Side-chain swaps in a minibinder against universal stress protein UspA

The target was universal stress protein UspA from Halalkaliarchaeum, possibly a single domain of it.

Target sequence: MIERILLPTDGSEAAESAVERAYELADKFDAELHTMYVIEIEALPTFANLDTEPVREAHKRRGDELLTEIEENAPAGVNVTKAIEEGHPESHIVDYAEEHDIDVITMGTHGREGLGRVLIGSVTERVMRESPCSVLVTPVEET

Starting binder sequence: NEEEEEKFIEQARRALEELFEEYKRQFKGVKDLREKQKIIFKFLAALQKFFEDLEEGGVDFEEIKKLMNEKLEKLAEFL

Backbone model:
């Protein structure tokens, strides 16, 4: 039984196909949809008095806008929970899935290589290795 | 001397403005959030190097540090 789905997104075009698949699953199984955006700004400690807080705030704002748009476009009746984290995406994805008893993680790929093969992103690959649950990987449908 | 220091600071301001404009141009036509993040990270690295080069000059650069932070904030608005 699929009750909770995690959709991590980095806002790339490659991640968009995973959004549609997550909608389909959440709607079909009446599952909760958990969405996550991870701010990947390396923690540049304050070097030379450079203040990175405005950059973090801008990323938080854009990430929130992205997850809100995903929530607004979700099928009627699908409950959406949003999460914004900062750090290493694979760690946050795996930890969240454990903490929230996620049944399926839906992720995208990095697109296609010149031979028509799907290129698996490094985050997706690491999540597949470490995930406590099934990972559904959606290739980019390119025109 | 103060005159030489002021000329150096003005040159640093112009160099910083040129650096900012270079990275601002990289946002043109970019809609993908992940690609925008890469531009910001590269700008952060460029600012770090710019500041390190200024420190080797041995002059108090508080005004330039303030301007660097202002440019970083302004570029982040393109996210």
């Amino acid at each position: 039984m699929i009750e909770r789905i995690l959709l991590p997104t980095d806002g790339s075009e490659a991640a968009e196909s995973a959004v549609e698949r997550a909608y389909e699953l959440a709607d079909k199984f009446d599952a909760e949809l958990h969405t996550m955006y991870v701010i990947e700004i390396e923690a540049l400690p304050t070097f030379a008095n450079l203040d990175t807080e405005p950059v973090r705030e801008a990323h938080k704002r854009r990430g929130d806008e992205l997850l809100t748009e995903i929530e607004e476009n979700a099928p009627a009746g699908v409950n959406v929970t949003k999460a914004i984290e900062e750090g290493h995406p694979e760690s946050h994805i795996v930890d969240y899935a454990e903490e929230h008893d996620i049944d399926v993680i839906t992720m995208g790929t990095h697109g296609r290589e010149g031979l028509g093969r799907v290129l698996i992103g490094s985050v997706t690959e690491r999540v597949m290795r470490e995930s406590p649950c099934s990972v559904l990987v959606t290739p980019v449908e390119e025109t | 001397n103060e005159e030489e220091e002021e000329k150096f600071i003005e040159q640093a301001r112009r160099a910083l403005e040129e650096l900012f404009e270079e990275y601002k141009r990289q946002f043109k036509g970019v809609k993908d959030l992940r690609e925008k993040q890469k531009i910001i990270f590269k700008f952060l690295a460029a600012l770090q190097k710019f500041f390190e080069d200024l420190e080797e000059g041995g002059v108090d650069f508080e005004e330039i540090k303030k301007l660097m932070n202002e440019k970083l904030e302004k570029l982040a608005e393109f996210l």

All structures and outcomes described here were computed, and none was checked by experiment.

Round 1. The predicted effect of L33Y on affinity was strongly detrimental. In helix 2 of the starting binder, L33 had nestled against G11, Y37 and R62 of the target. With tyrosine there, the complex could not be modelled reliably. The site may have had too little room for a long, rigid ring tipped with a hydroxyl.

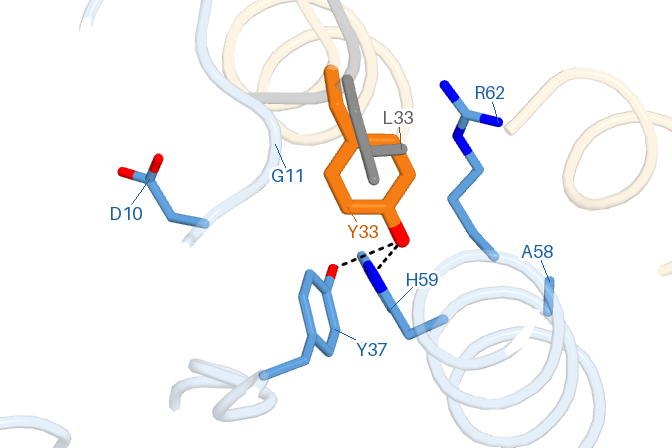
L33Y beside target G11, Y37 and R62, with the old side chain gray, the new one orange and the target's residues blue. In every panel, a dashed line is a polar contact in that particular model; the text counts only contacts that most of the models share.

Round 2. The D32N variant was predicted to bind worse than the starting design. The binder's loop residue D32 had hydrogen-bonded to the backbone of target E13 while lying near that residue's negative charge. Asparagine might have been expected to ease the repulsion, yet the variant found no dependable placement. Neutralizing the charge was evidently not enough.

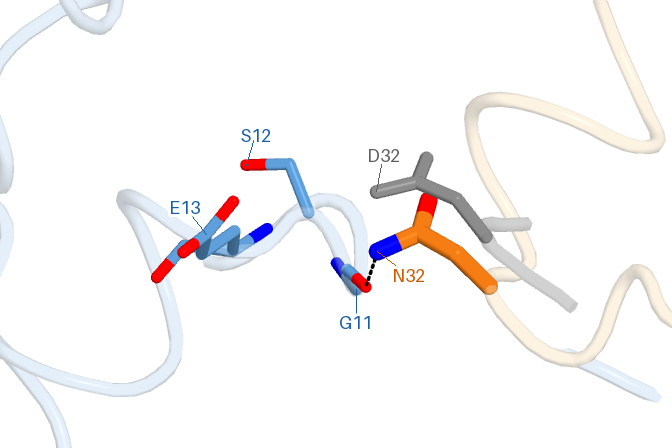
D32N with target G11, S12 and E13.

Round 3. Q48N/L79G was a probable large impairment. Q48, in the binder's helix 2, had rested on target F47. The C-terminal L79 had covered target A58 and H59, its backbone hydrogen-bonding to R62. One swap shortened a side chain and the other removed one, and no convincing complex emerged. Lost packing was a plausible cause, but neither swap could be blamed individually.

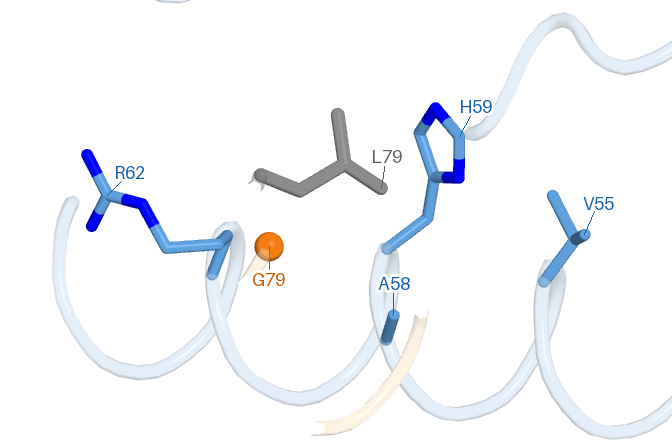
L79G, laid onto the earlier design's pose, with target A58, H59 and R62.

Round 4. With L79I, the binder was expected to grip more tightly than the starting design. Isoleucine kept leucine's contacts with target A58, H59 and R62. Elsewhere, binder L47 reached target F47 and binder A76 reached target P54, while binder K65 and N69 let go of target N49. Branching nearer the backbone may have seated the chain end better, though the local contacts showed no clear reason. This became the current lead.

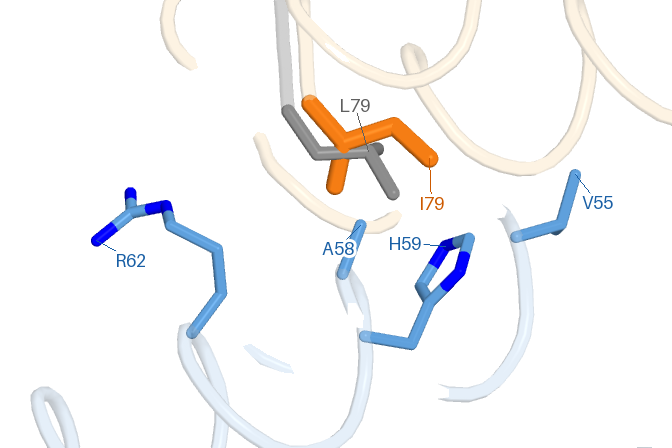
L79I with target A58, H59 and R62.

Round 5. The modelled effect of Q37H/L44M, both in helix 2, was beneficial. Binder Q37 had only leaned on target H59, whereas histidine hydrogen-bonded to it. Binder L44 had touched target L44 and P45; methionine instead lay against target F47, L50 and V55, a hydrophobic patch well suited to a flexible, nonpolar chain. Binder F41 also picked up target F47. Either swap could have supplied the gain, and both were carried forward.

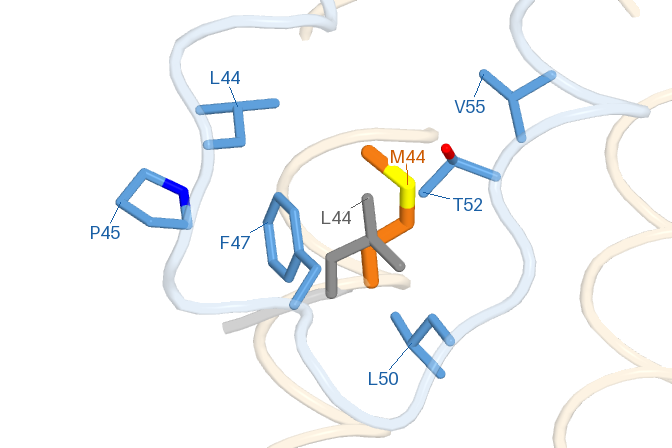
L44M with target L44, P45, F47, L50 and V55.

Round 6. The R34G variant was computed to bind far worse than the current lead. From helix 2, R34 had packed against target D10 and S12 and formed a salt bridge with target E40. Glycine only grazed target D10 and G11. The loss probably reflected the missing positive charge in this acidic corner, and glycine may also have loosened the helix.

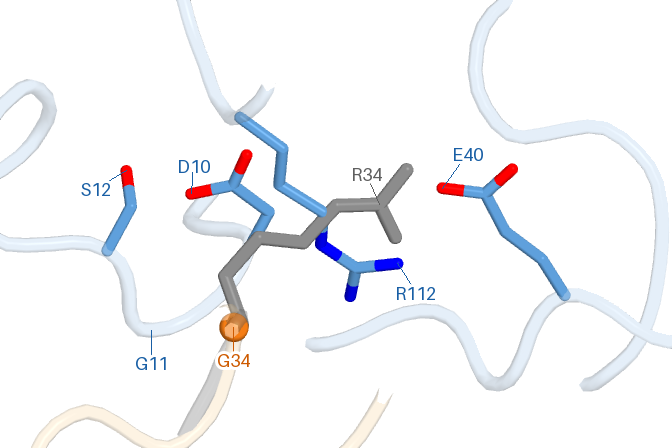
R34G with target D10, G11, S12 and E40.

Round 7. N69A was likely a major impairment. N69, in helix 3, had lain against target L50 and D51 and hydrogen-bonded to the backbone of D51. Alanine could not make that bond and scarcely reached L50. Binder M44 also slipped off target F47 and L50, suggesting that the asparagine helped hold this target loop against the binder.

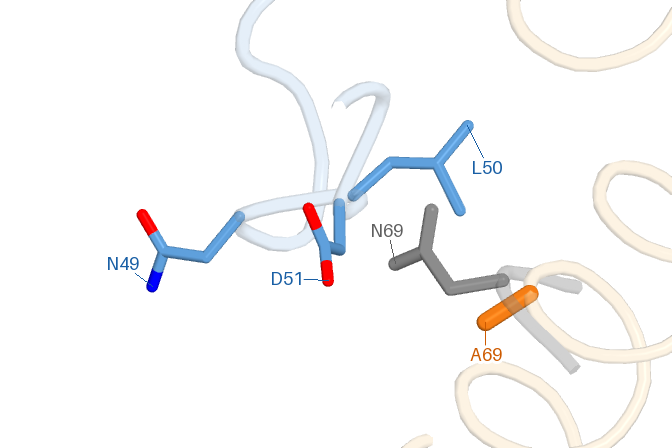
N69A with target N49, L50 and D51.

Round 8. Once D32Y was made, the binder was predicted to hold the target more tightly than the current lead did. Aspartate had touched target S12 and bonded to the backbone of E13. Tyrosine spread across target S12, E13 and E16 and hydrogen-bonded to E16, while binder L33 and R34 gained backbone-to-backbone bonds with target G11. Given the asparagine result in round 2, the ring's reach and surface probably mattered more than the removal of charge. Y32 joined the lead.

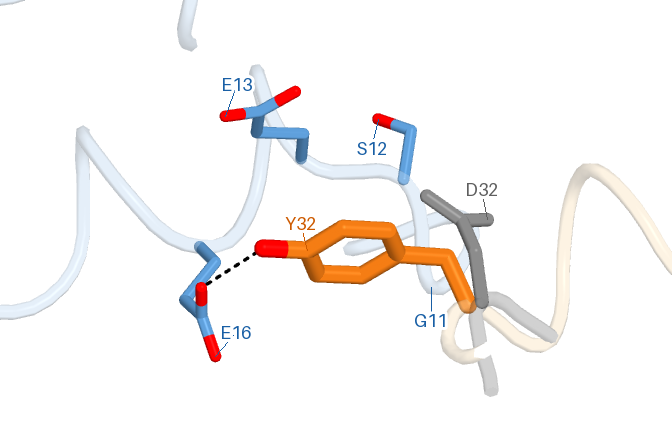
D32Y with target S12, E13 and E16.

Round 9. The expected effect of H37N on affinity was detrimental. Like histidine, asparagine packed against target H59 and hydrogen-bonded to it, and it added a bond to target Y37. The contacts therefore did not explain the decline. The histidine ring may simply have filled the space better.

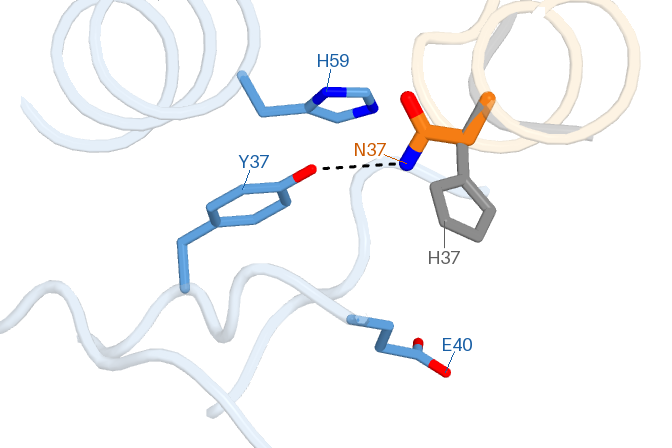
H37N with target Y37 and H59.

Round 10. For the N69M variant, the modelled interface bound worse. Methionine still covered target L50 and D51 and extended to P54, but it gave up asparagine's hydrogen bonds to the backbone of N49 and D51. Binder M44 also left target F47, L50 and V55. Together with round 7, this suggested that bulk could replace only part of what the amide provided.

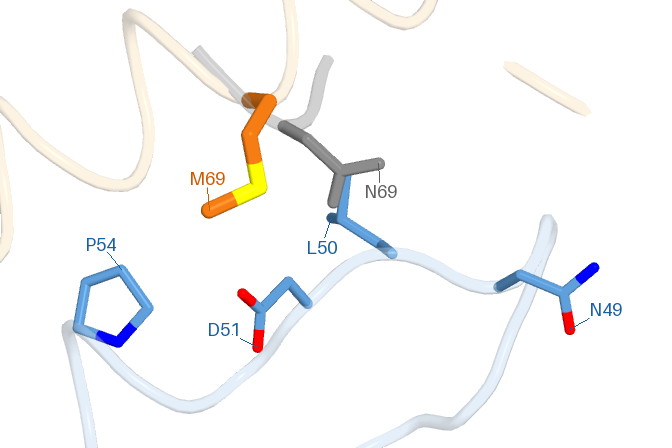
N69M with target N49, L50, D51 and P54.

Round 11. K31H was a probable wash. In the binder loop before helix 2, lysine had only brushed target E16, and histidine made similarly faint contact with target R62. The position seemed too peripheral for the change to matter, and the lead kept K31.

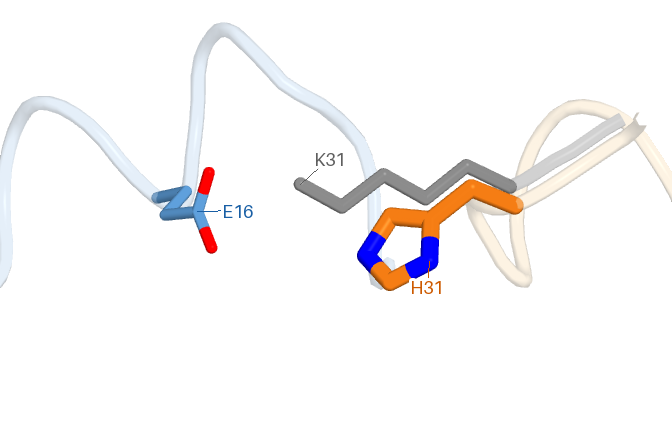
K31H with target E16.

Round 12. With Y32R/F51V, the predicted grip was far looser than the current lead's. The pair removed the tyrosine lying along target S12, E13 and E16, and shrank the helix 2 phenylalanine that touched target N49. Arginine might seem a natural partner for the target's glutamates, but the variant's position on the target was left uncertain. Losing either aromatic ring could have been responsible.

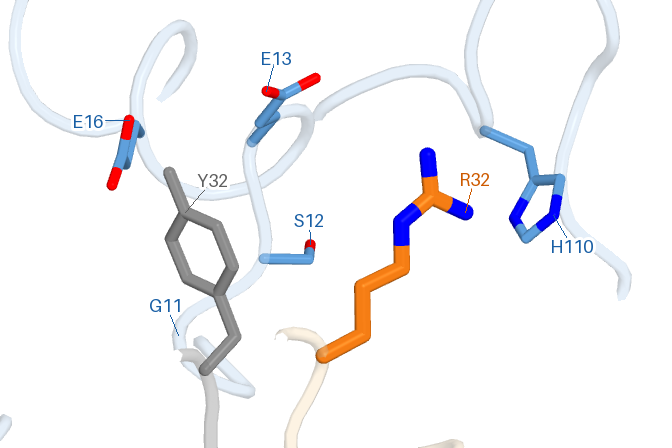
Y32R with target S12, E13 and E16.

Round 13. E73A was expected to have essentially no effect on affinity. Glutamate and alanine both touched target P54 from helix 3, and binder H37 gained a contact with target E40. The packing on the proline apparently needed only the base of the side chain, with the carboxylate adding little. The lead retained E73.

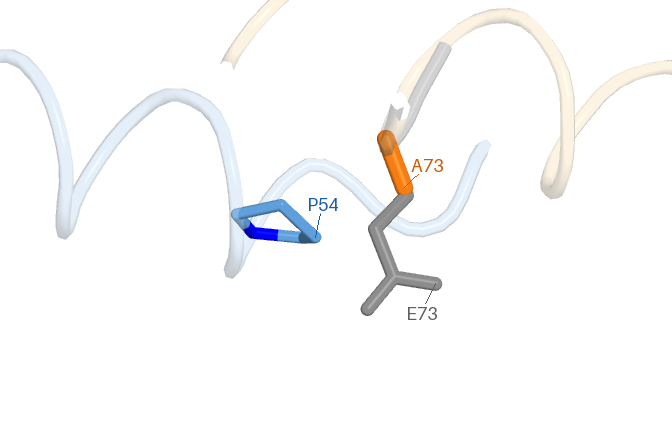
E73A with target P54.

Round 14. The I79H variant was predicted to bind much worse. Isoleucine had packed on target A58 and made a backbone hydrogen bond to R62. Histidine merely lay against R62, whose hydrogen bond passed to the backbone of binder E77, and binder A76 lost target P54. A polar ring seemed a poor substitute for an aliphatic group at the end of the chain.

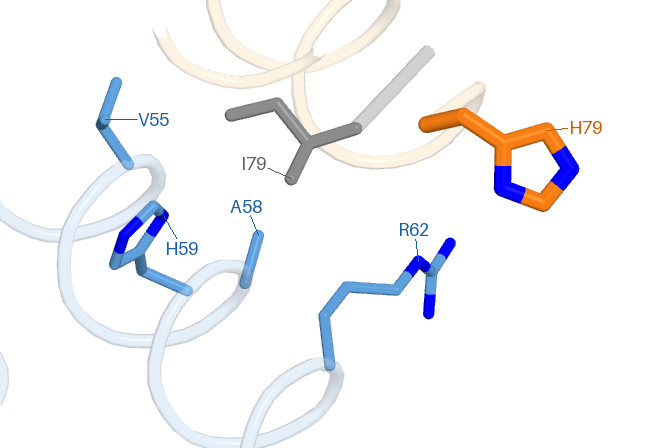
I79H with target A58 and R62.

Round 15. L33F was a probable impairment. Phenylalanine preserved the backbone bond to target G11 and the packing on Y37 and R62, and also pressed on G11 and H59. Binder A76, however, came away from target P54. As with tyrosine in round 1, the ring may have been too bulky to let the rest of the binder settle.

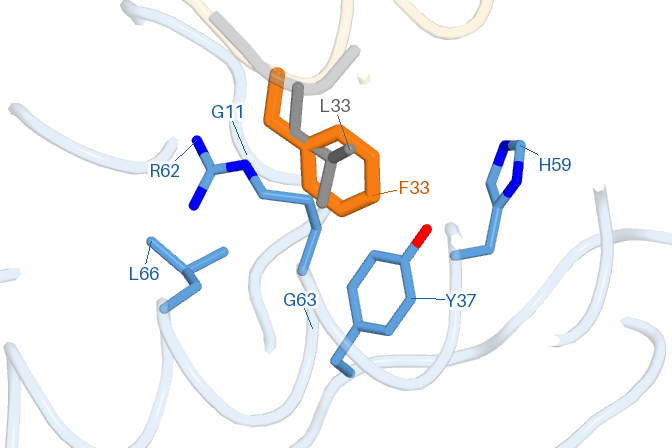
L33F with target G11, Y37, H59 and R62.

Round 16. After K36D/I79K, the binder was expected to grip far more loosely than the current lead. K36, in helix 2, had sat near the like charge of target R62, so aspartate looked complementary. The other swap, though, replaced the isoleucine on target A58 with a positive charge close to that same arginine. No trustworthy binding arrangement was found, and the two effects could not be separated.

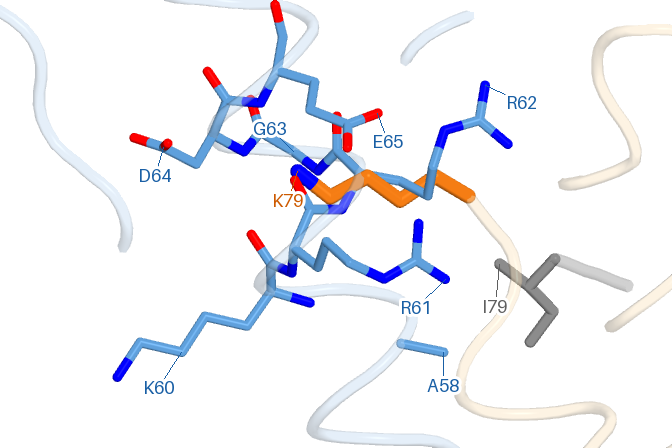
I79K, laid onto the earlier design's pose, with target A58, R61 and R62.

Round 17. L47E had no appreciable predicted effect on affinity. Glutamate rested against target L50 from helix 2, as leucine had, and binder M68 came into contact with L50 too. Its methylene groups may have supplied enough packing while the charge remained in solvent. The lead kept L47.

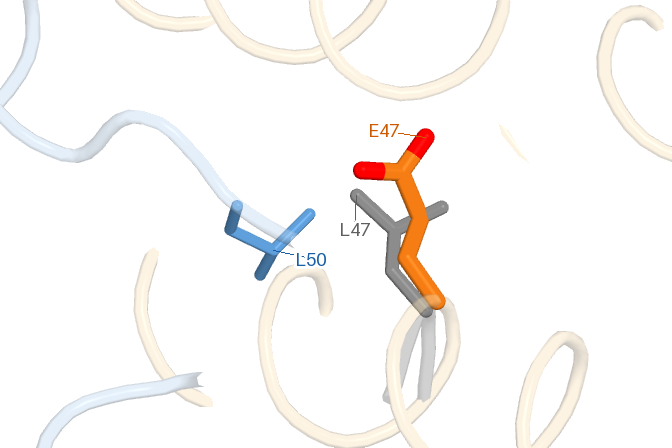
L47E with target L50.

Round 18. The F41R/A76I variant was modelled as a weaker binder than the current lead. In helix 2, F41 had packed against target F47; arginine turned instead to target P45 and bonded to the backbone of A43. In helix 3, isoleucine touched target P54 and V55 just as alanine had, while binder I79 lost target A58. The missing aromatic contact, crowding at position 76, or both could have caused the decline.

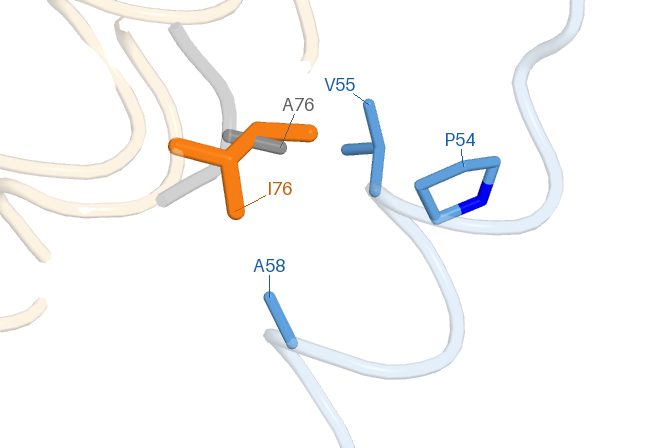
A76I with target P54, V55 and A58.

Round 19. I79Y was a likely impairment. Tyrosine spread over target V55, A58, H59 and R62, but the backbone bond to R62 disappeared. Binder H37 also lost its hydrogen bond to target H59, and binder A76 left target P54. The large ring appeared to gain its contacts at its neighbors' expense.

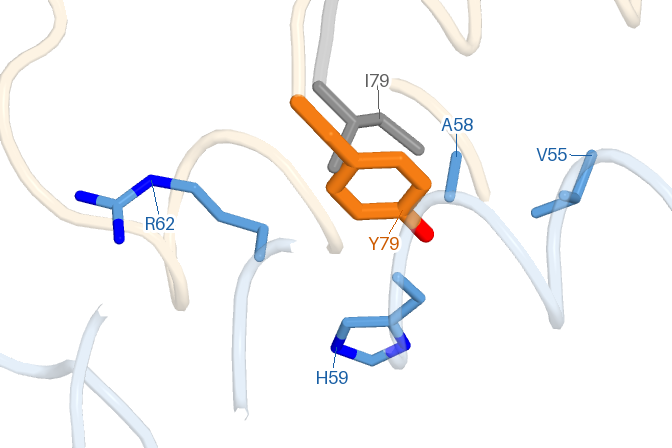
I79Y with target V55, A58, H59 and R62.

The best design was the lead from round 8, carrying D32Y/Q37H/L44M/L79I. It was predicted to bind far better than the starting design, and its interface was modelled with confidence.

Final binder sequence: NEEEEEKFIEQARRALEELFEEYKRQFKGVKYLREKHKIIFKFMAALQKFFEDLEEGGVDFEEIKKLMNEKLEKLAEFI

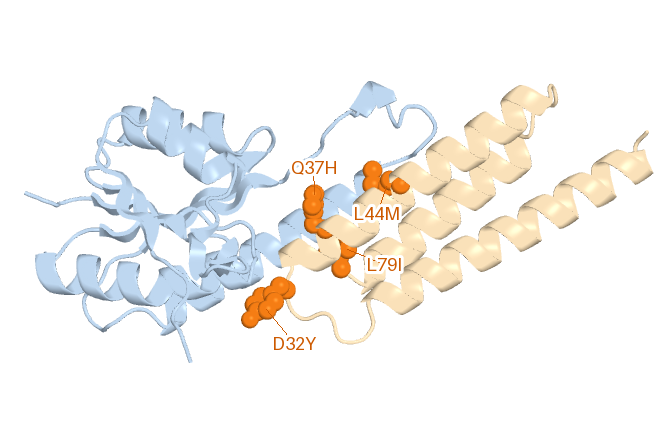
The final complex, with the target pale blue, the binder pale orange and the side chains that differ from the start as orange spheres.

Against the target's acidic stretch from D10 to E16, the predictions favored tyrosine at binder position 32 to reach E16, leucine at 33 to fit against target Y37 and R62, and arginine at 34 to pair with target D10 and E40. Facing target H59, histidine was preferred to asparagine at position 37. The hydrophobic patch of target F47, L50 and V55 was covered by binder I40, F41, M44 and L72, although the benefit of M44 was seen only together with H37. Position 69 called for asparagine to hydrogen-bond to the backbone of the target's loop at N49 and D51. Position 79 did best with a compact aliphatic side chain on target A58, isoleucine ahead of leucine.

Binder positions 31, 47 and 73 tolerated the swaps tried. The predictions argued against aromatic rings at 33 and 79, asparagine at 32, removing the arginine at 34, and nonpolar replacements at 69. They also gave no support to adding contacts for their own sake, since several side chains that touched more of the target were computed to bind it less well.